# Side-chain replacements in a minibinder for a small-subunit ribosomal protein

The target, a small-subunit ribosomal protein from Protostomia: MVRMNVLADALNAINNAEKRGKRQVLIRPASKVIVRFLTVMMKHGYIGEFEIVDDHRAGKIVVNLTGRLNKASVISPRLNIRLNDLEKYTNTLLPSRQFGYLILTTSAGIMDHEEARRKHLGGKILGFFF

The starting design, a 90-residue minibinder: SGLIFKVKKIEQKEKDLYTMEFAVLMKAKGKDVELTGKFLYDKKTGEAALFNYELDDPNLSSEVKQDAEDRIPEIEKEFSKIAKEYIKQQ

Backbone model:
Amino acid sequence: MVRMNVLADALNAINNAEKRGKRQVLIRPASKVIVRFLTVMMKHGYIGEFEIVDDHRAGKIVVNLTGRLNKASVISPRLNIRLNDLEKYTNTLLPSRQFGYLILTTSAGIMDHEEARRKHLGGKILGFFF
Amino acid sequence: SGLIFKVKKIEQKEKDLYTMEFAVLMKAKGKDVELTGKFLYDKKTGEAALFNYELDDPNLSSEVKQDAEDRIPEIEKEFSKIAKEYIKQQ
């Protein structure tokens, strides 16, 4: 049985590896939610490439670190958010308007808040990084 | 309940948003553990959540971690009460 807060555990492992100056970190399991969260972070250059390793169990992810990530965090439980409320949450959770991203779950999938705004989609805040 | 709640700092971040630094002491599978982190409360919608949270020992077994994390809904409810009371006293 997969542990309920595996995303939080994975992001904490990444945070700790970045603080220690490591070039790589091993994460398990390789859940779809974790992979999509990492994909958004990689898209914005906060982490390097990552590799999903099929171990015939829950899988593993090897993440290359760039030293650019200051923090990645999950929000639990996920918060309902309207697009009109997005700015107050970015102001509260992110260090400035120009740095960092909220990650949302929407009807069209997991995406950052800039993509959600462009697509006119609300949803739930899953987490953030900067 | 067996939970010991500590509030370190409460801040108003927006008109309707408050954050709170916390620690919670508990027993998880008979082991003493501490959950630390931040709590967000939206007084307009009643939405609440934990963020930047972690257990005090990263080497805890998955079983102990799961038992502690199963208490998160109860923790969220209690910190919501604390936040509401703080706002009321303002």

The site centers on a target strand that includes S73 to S76, with L79 and F128 nearby. To one side, a target helix presents K88, Y89, T92 and L93 to the binder's sheet. To the other, the target's N-terminal region, including R3, N5 and D9, meets the binder's helix.

All structures and outcomes here are computed predictions, with no experiment behind them. Each round alters the current lead, the best binder so far, and is judged against it. Replaced residues always belong to the binder.

## Round 1

E14, on the first strand, rests against target K88 and hydrogen-bonds to target N91. What does E14->Y do?

Predicted affinity holds steady, so the starting design remains the current lead. Tyrosine meets both partners and keeps the hydrogen bond, suggesting that a negative charge is unnecessary here.

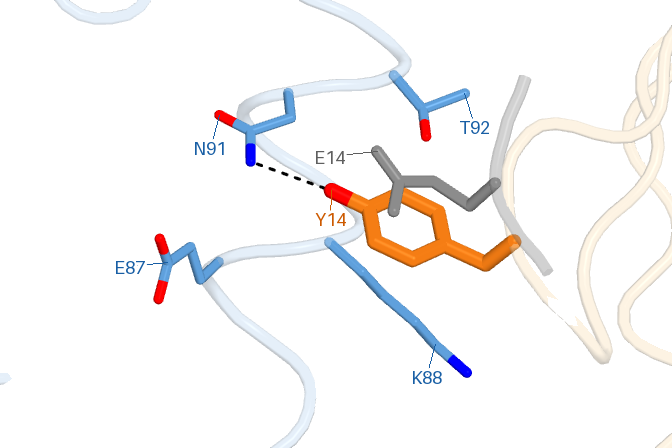
E14->Y, with the old side chain gray, the new one orange, and target K88, N91 and T92 blue. Each close-up shows one of several predicted models, with close polar atoms joined by dashes; the description keeps to bonds found in a majority of the models.

## Round 2

L40, on the third strand, sits against target Y89 and L93. How does L40->Y fare?

It underperforms badly in silico and is dropped. No reliable bound arrangement emerges. The likely trouble is that a rigid, hydroxyl-tipped ring cannot fit the nonpolar space that leucine fills.

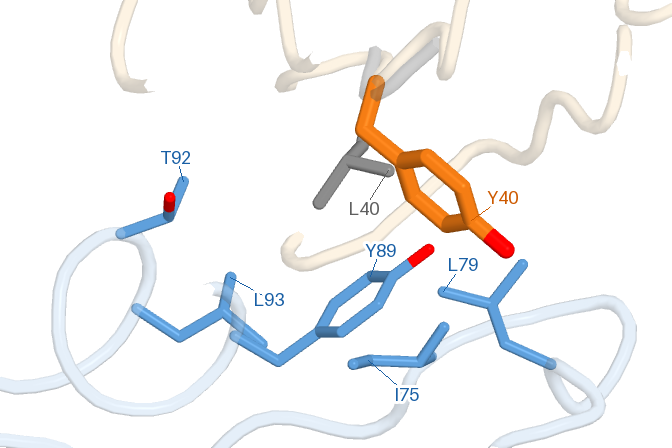
L40->Y laid onto the earlier design's pose, beside target L79, Y89 and L93.

## Round 3

What follows from E14->H, at the glutamate that contacts target K88 and N91?

The replacement is predicted to be harmless, but brings no advantage and is not kept. Histidine stays against target K88 without bonding to N91, while binder D16 gains a salt bridge to that lysine and may compensate.

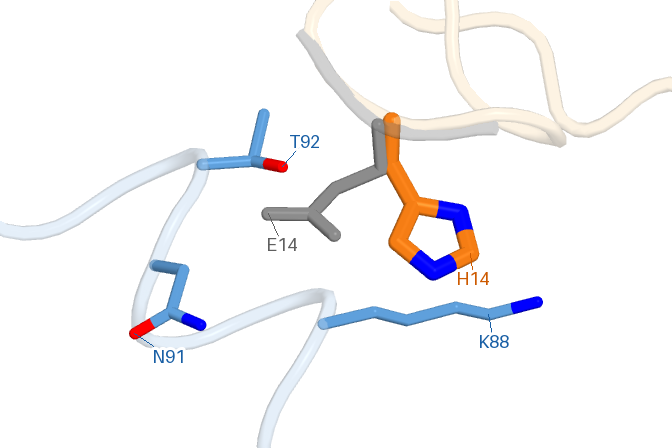
E14->H near target K88, N91 and T92.

## Round 4

F51, on the fourth strand, nestles among target I75, L93 and F128, and the helix residue K65 forms a salt bridge with target D9. What happens with F51->S and K65->T?

Predicted affinity falls sharply, and both are discarded. Serine reaches only target I75, and threonine hardly meets D9. Stripping a ring from a hydrophobic patch is a plausible cause, though the lost charge pair could also matter.

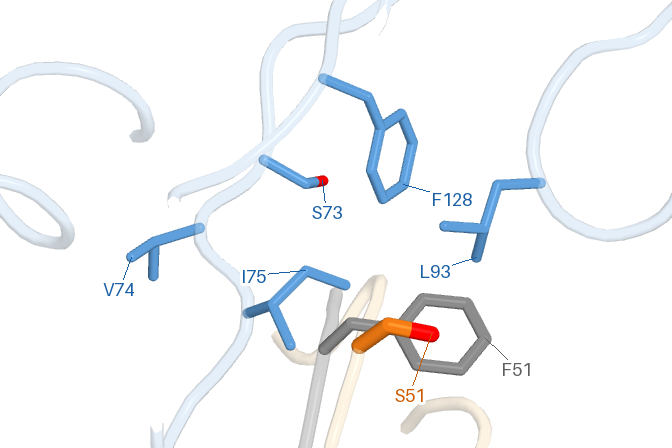
F51->S among target I75, L93 and F128.

## Round 5

L40 contacts target Y89 and L93, while S62, on the helix, grazes target R3. How do L40->M and S62->N compare?

The variant ranks about level with the current lead, which stays. Methionine keeps both of leucine's partners, as might be expected of a flexible nonpolar chain. Asparagine only brushes target M1 and R3.

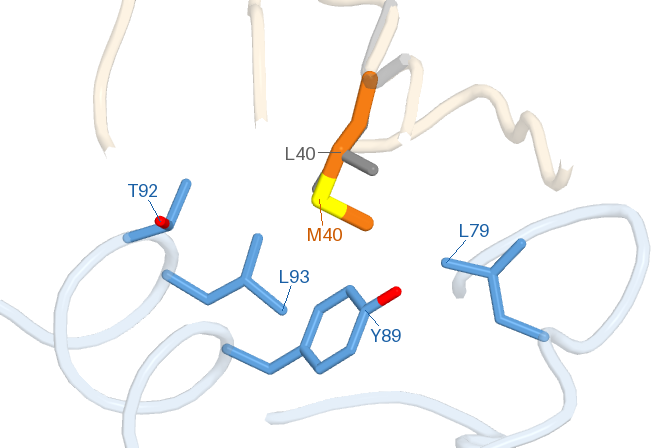
L40->M beside target L79, Y89 and L93.

## Round 6

E69, on the helix, forms a salt bridge with target R3 and lies against target N5. What comes of E69->Y?

This variant outperforms the start in silico and becomes the current lead. Tyrosine gives up the salt bridge, keeps target N5, and both touches and hydrogen-bonds to target D9. A neutral ring that donates a hydrogen bond probably suits this acidic neighbor better than another carboxylate does.

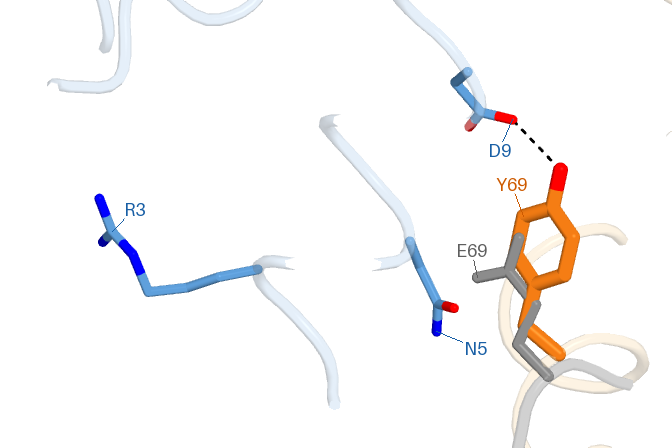
E69->Y with target R3, N5 and D9.

## Round 7

A49, on the fourth strand, touches target L79. The loop residue Y53 covers target A8, V74 and S76, with a backbone hydrogen bond to N12. What is the effect of A49->I with Y53->T?

The predicted loss is large, and neither is retained. Isoleucine adds contact with target I75 and S76, while threonine keeps only the bond to N12. Crowding at position 49, the missing ring at 53, or both could be responsible.

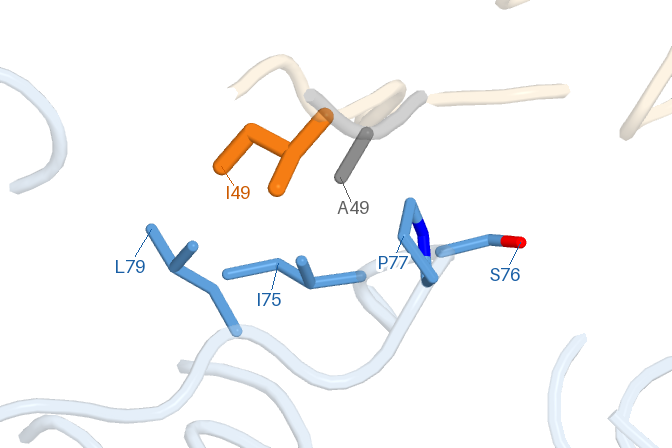
A49->I beside target I75, S76, P77 and L79.

## Round 8

K13, on the first strand, leans on target T92, and L50, on the fourth, pairs its backbone with that of target S76. Where do K13->H and L50->A leave the design?

Predicted affinity falls, so the current lead stands. Both contacts survive and offer no clear explanation. Leucine may support the binder's own fold better than alanine, but the histidine cannot be ruled out.

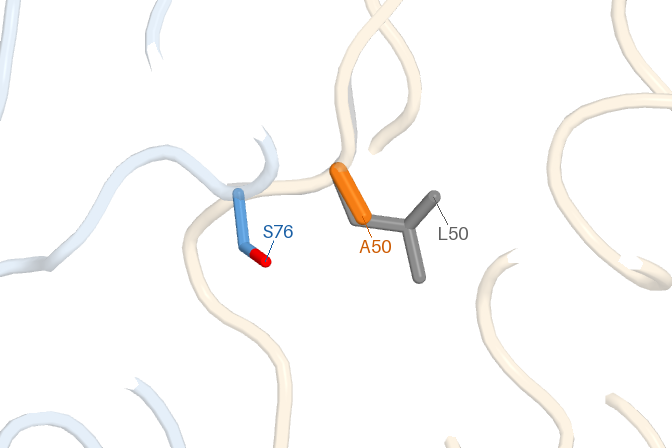
L50->A next to target S76.

## Round 9

L40->I moves the branch point of the side chain that meets target Y89 and L93. Does it matter?

Hardly, according to the prediction, and leucine stays. Isoleucine holds on to target Y89 but loses L93, so a similarly sized nonpolar residue seems sufficient even with a different fit.

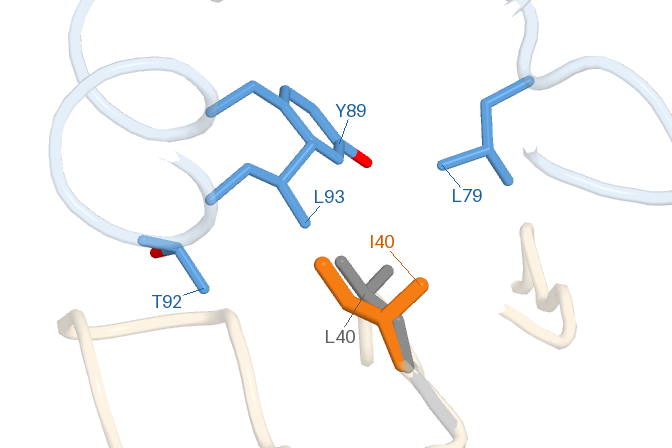
L40->I near target Y89, T92 and L93.

## Round 10

What if E14->D, at the contact with target K88 and N91, accompanies L40->I, at the contact with target Y89 and L93?

There is no appreciable predicted change, and neither is adopted. Aspartate keeps target K88 and isoleucine keeps target Y89. Binder D16 again forms a salt bridge with that lysine, perhaps offsetting the contacts that lapse.

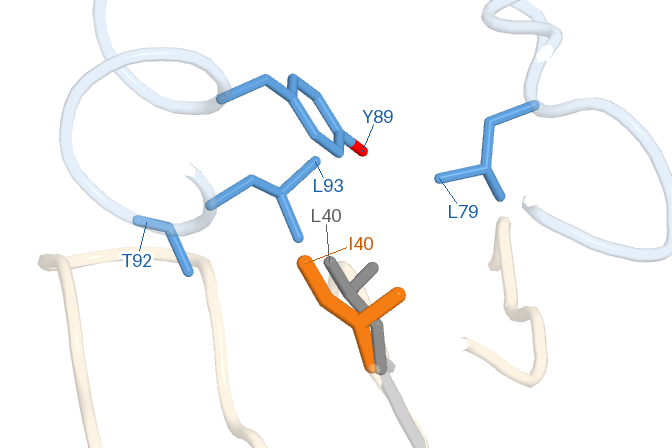
L40->I with target L79, Y89, T92 and L93.

## Round 11

L17, on the second strand, lies among target K88, Y89 and T92, while E47, on the fourth, touches and hydrogen-bonds to target N80. How does the design respond to L17->Y and E47->W?

The pair is predicted to be very harmful and is set aside. The binder can no longer be placed on the target with confidence. Either aromatic side chain may be too bulky, and their effects cannot be separated.

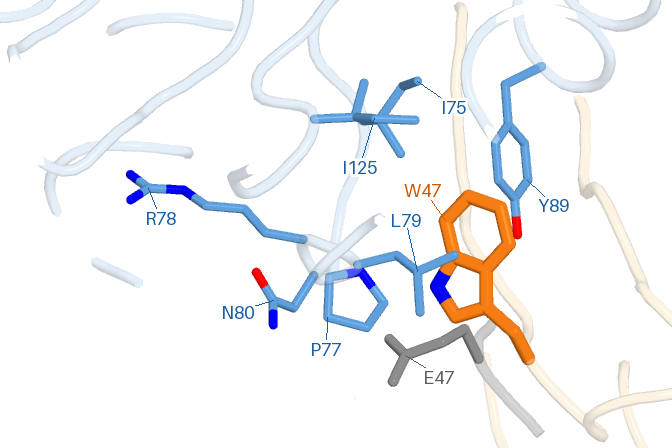
E47->W near target R78, L79, N80 and Y89.

## Round 12

A49 sits against target L79, and K65 in the current lead only skims target D9. What do A49->E and K65->M bring?

They bring a steep predicted loss and go no further. The modelled complex is too uncertain to show new contacts. A charge beside the target's nonpolar L79 could be costly, although the methionine may share the blame.

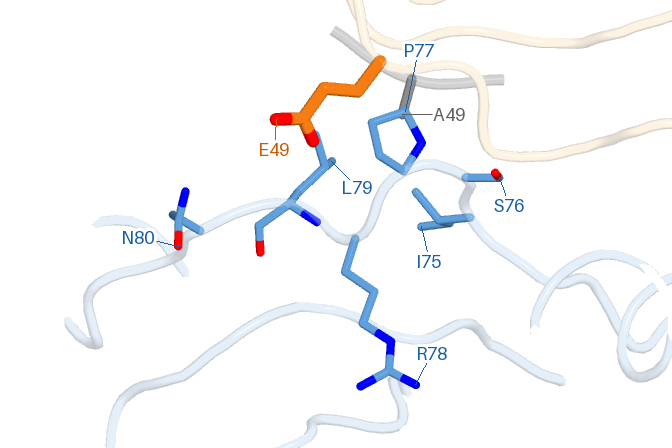
A49->E laid onto the earlier design's pose, near target I75, P77 and L79.

## Round 13

E14 meets target K88 and N91, and F51 rests on target L93 and F128. How does E14->Y combine with F51->H?

The variant underperforms the current lead by a wide margin in silico. Tyrosine retains only target K88, and histidine touches target I75, L93 and F128. Since E14->Y alone is neutral in round 1, suspicion falls on histidine, whose polar ring probably matches this hydrophobic patch poorly.

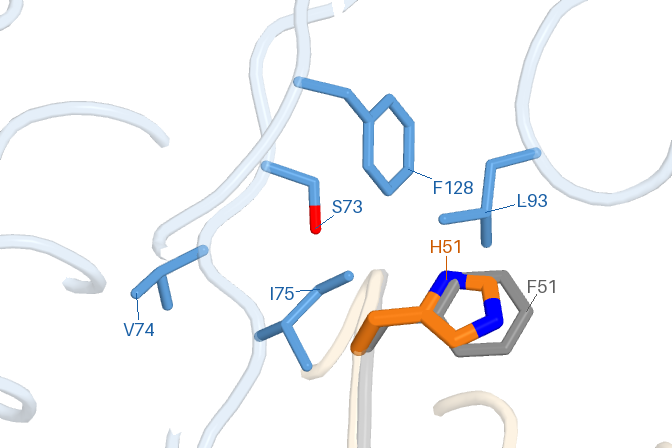
F51->H among target I75, L93 and F128.

## Round 14

In the loop after the fourth strand, N52 touches target K71 and hydrogen-bonds to target S73 through backbone and side chain. Y53 engages target A8, N12, V74 and S76. What about N52->Q with Y53->Q?

Predicted affinity drops a long way, and both are rejected. Q52 gains target F128 but loses the side-chain bond to S73, and Q53 makes only glancing contact. The loop may need asparagine's shorter reach, tyrosine's broad ring, or both.

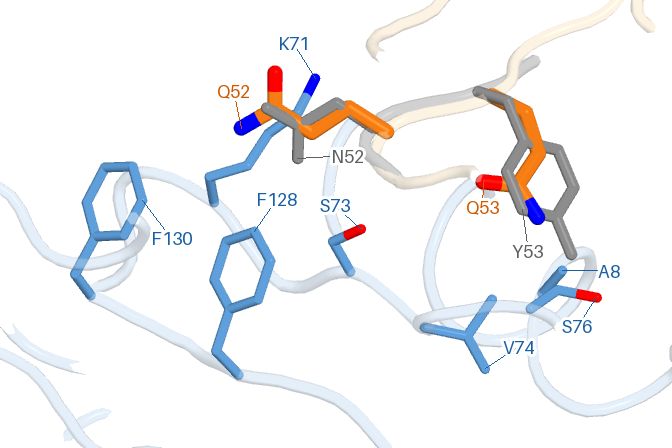
N52->Q and Y53->Q with target A8, K71, S73, V74, S76 and F128.

## Round 15

Neither S62 nor E76, both on the binder's helix, has a lasting target contact in the current lead. What results from S62->D and E76->V?

The result is a predicted gain, and both enter the current lead. Aspartate forms a salt bridge with target R28, while valine lightly brushes target S76 and P77. The new charge pair is an appealing explanation, but neither replacement is tested alone.

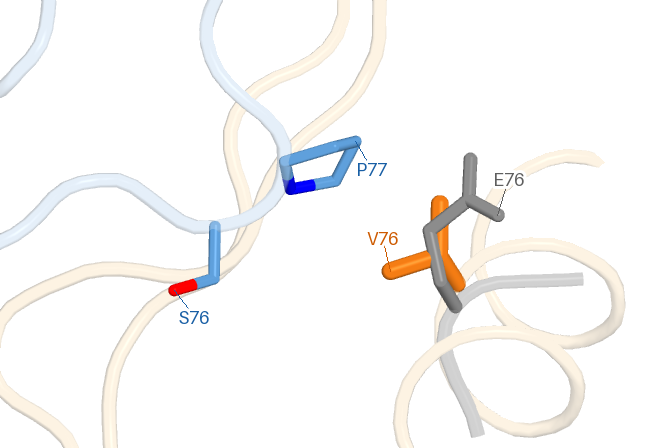
E76->V near target S76 and P77.

## Round 16

A49 now touches target P77 and L79, whereas K77 on the binder's helix has no consistent target partner. How do A49->G and K77->E turn out?

Predicted affinity rises, making this variant the current lead. Glycine only skirts target I75, S76, P77 and L79, glutamate finds no steady partner, and binder Q66 picks up target V2. These contacts do not readily explain the gain. Glycine might ease a tight fit, or the charge reversal might suit a target rich in basic residues.

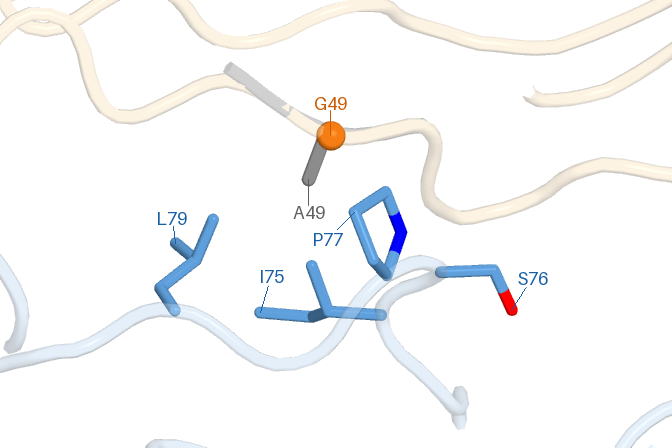
A49->G beside target I75, S76, P77 and L79.

## Round 17

E14->G removes the side chain that contacts target K88 and N91. What is the consequence?

Predicted affinity is essentially unmoved, and the current lead keeps its glutamate. Glycine makes no sustained target contact, which suggests, as do the other replacements here, that this side chain contributes little.

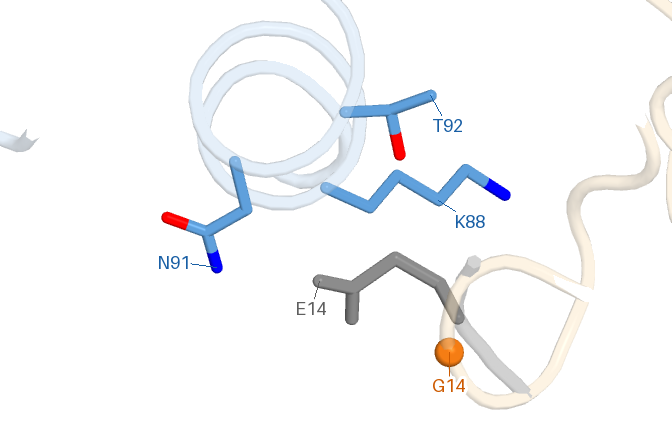
E14->G near target K88, N91 and T92.

## Round 18

L50 meets the target through a backbone hydrogen bond with its S76. What does L50->H change?

It is predicted to be strongly harmful, so leucine remains. Histidine preserves the backbone pairing, lies against target S76 and adds a hydrogen bond to its backbone, while binder Y53 loses its own bond to that serine. Competition with Y53 is possible, but a structural role for leucine would also fit the loss seen with alanine in round 8.

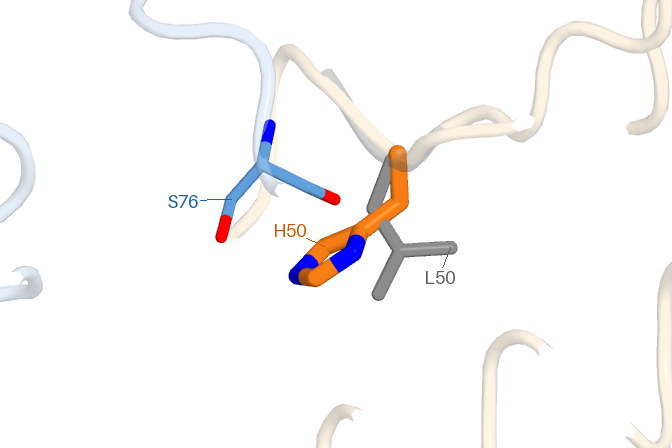
L50->H next to target S76.

## Round 19

L17 contacts target K88, Y89 and T92, and G49 lies just within reach of target I75, S76, P77 and L79. How do L17->S and G49->I perform?

They underperform heavily in silico and are not carried forward. Isoleucine presses against glycine's former neighbors, but serine retains only a faint touch on target T92, and nearby binder contacts with target K88 and Y89 disappear. Lost packing on the target helix and crowding at position 49 are both plausible causes.

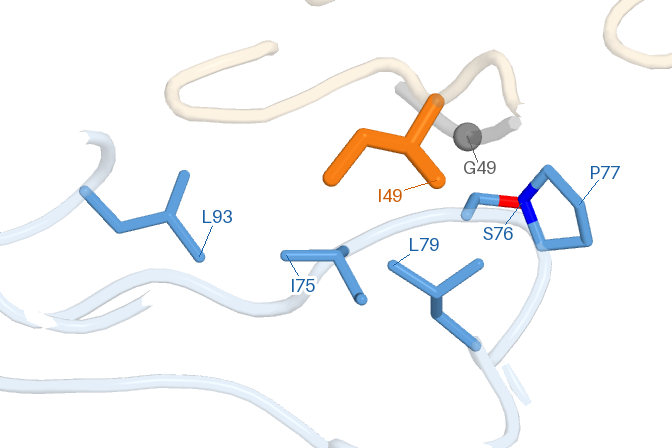
G49->I among target I75, S76, P77 and L79.

## What does this target want from a binder?

The best design overall comes from round 16. It carries A49->G, S62->D, E69->Y, E76->V and K77->E, and far outperforms the start in silico.

Its sequence: SGLIFKVKKIEQKEKDLYTMEFAVLMKAKGKDVELTGKFLYDKKTGEAGLFNYELDDPNLSDEVKQDAYDRIPEIVEEFSKIAKEYIKQQ

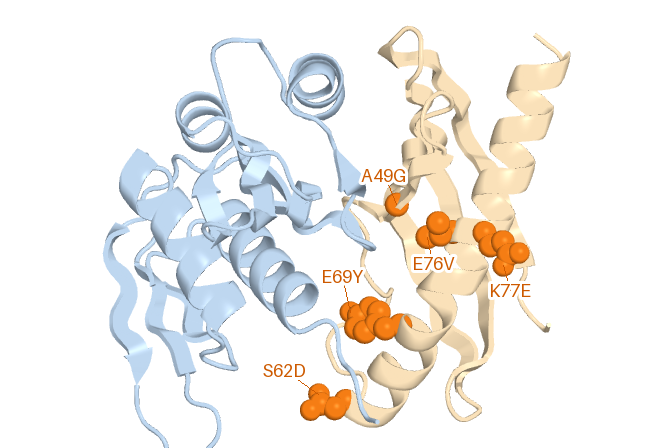
The final complex, with the target pale blue, the binder pale orange, and side chains that differ from the start as orange spheres.

The predictions favor a nonpolar sheet face with carefully sized side chains: leucine at 17 against the target helix, leucine, isoleucine or methionine at 40 against target Y89, and phenylalanine at 51 on target L93 and F128. Along the target strand, they favor glycine or alanine at 49, leucine at 50 with its backbone paired to target S76, and N52 and Y53 in the following loop. The evidence for 17, 49, 52 and 53 comes only from paired replacements.

On the binder's helix, tyrosine at 69 is favored beside target D9, and aspartate at 62 may help by pairing with target R28. Binder D16 and D42 complement target K88 in the final model, though neither is tested, and position 14 accepts every residue tried.

The predictions argue against tyrosine at 40, histidine at 50 and polar residues at 51. Less certainly, they disfavor bulk or charge at 49 and removal of the ring at 53. Additional contacts alone do not ensure a predicted gain, since each side chain must also suit its surroundings in size and polarity.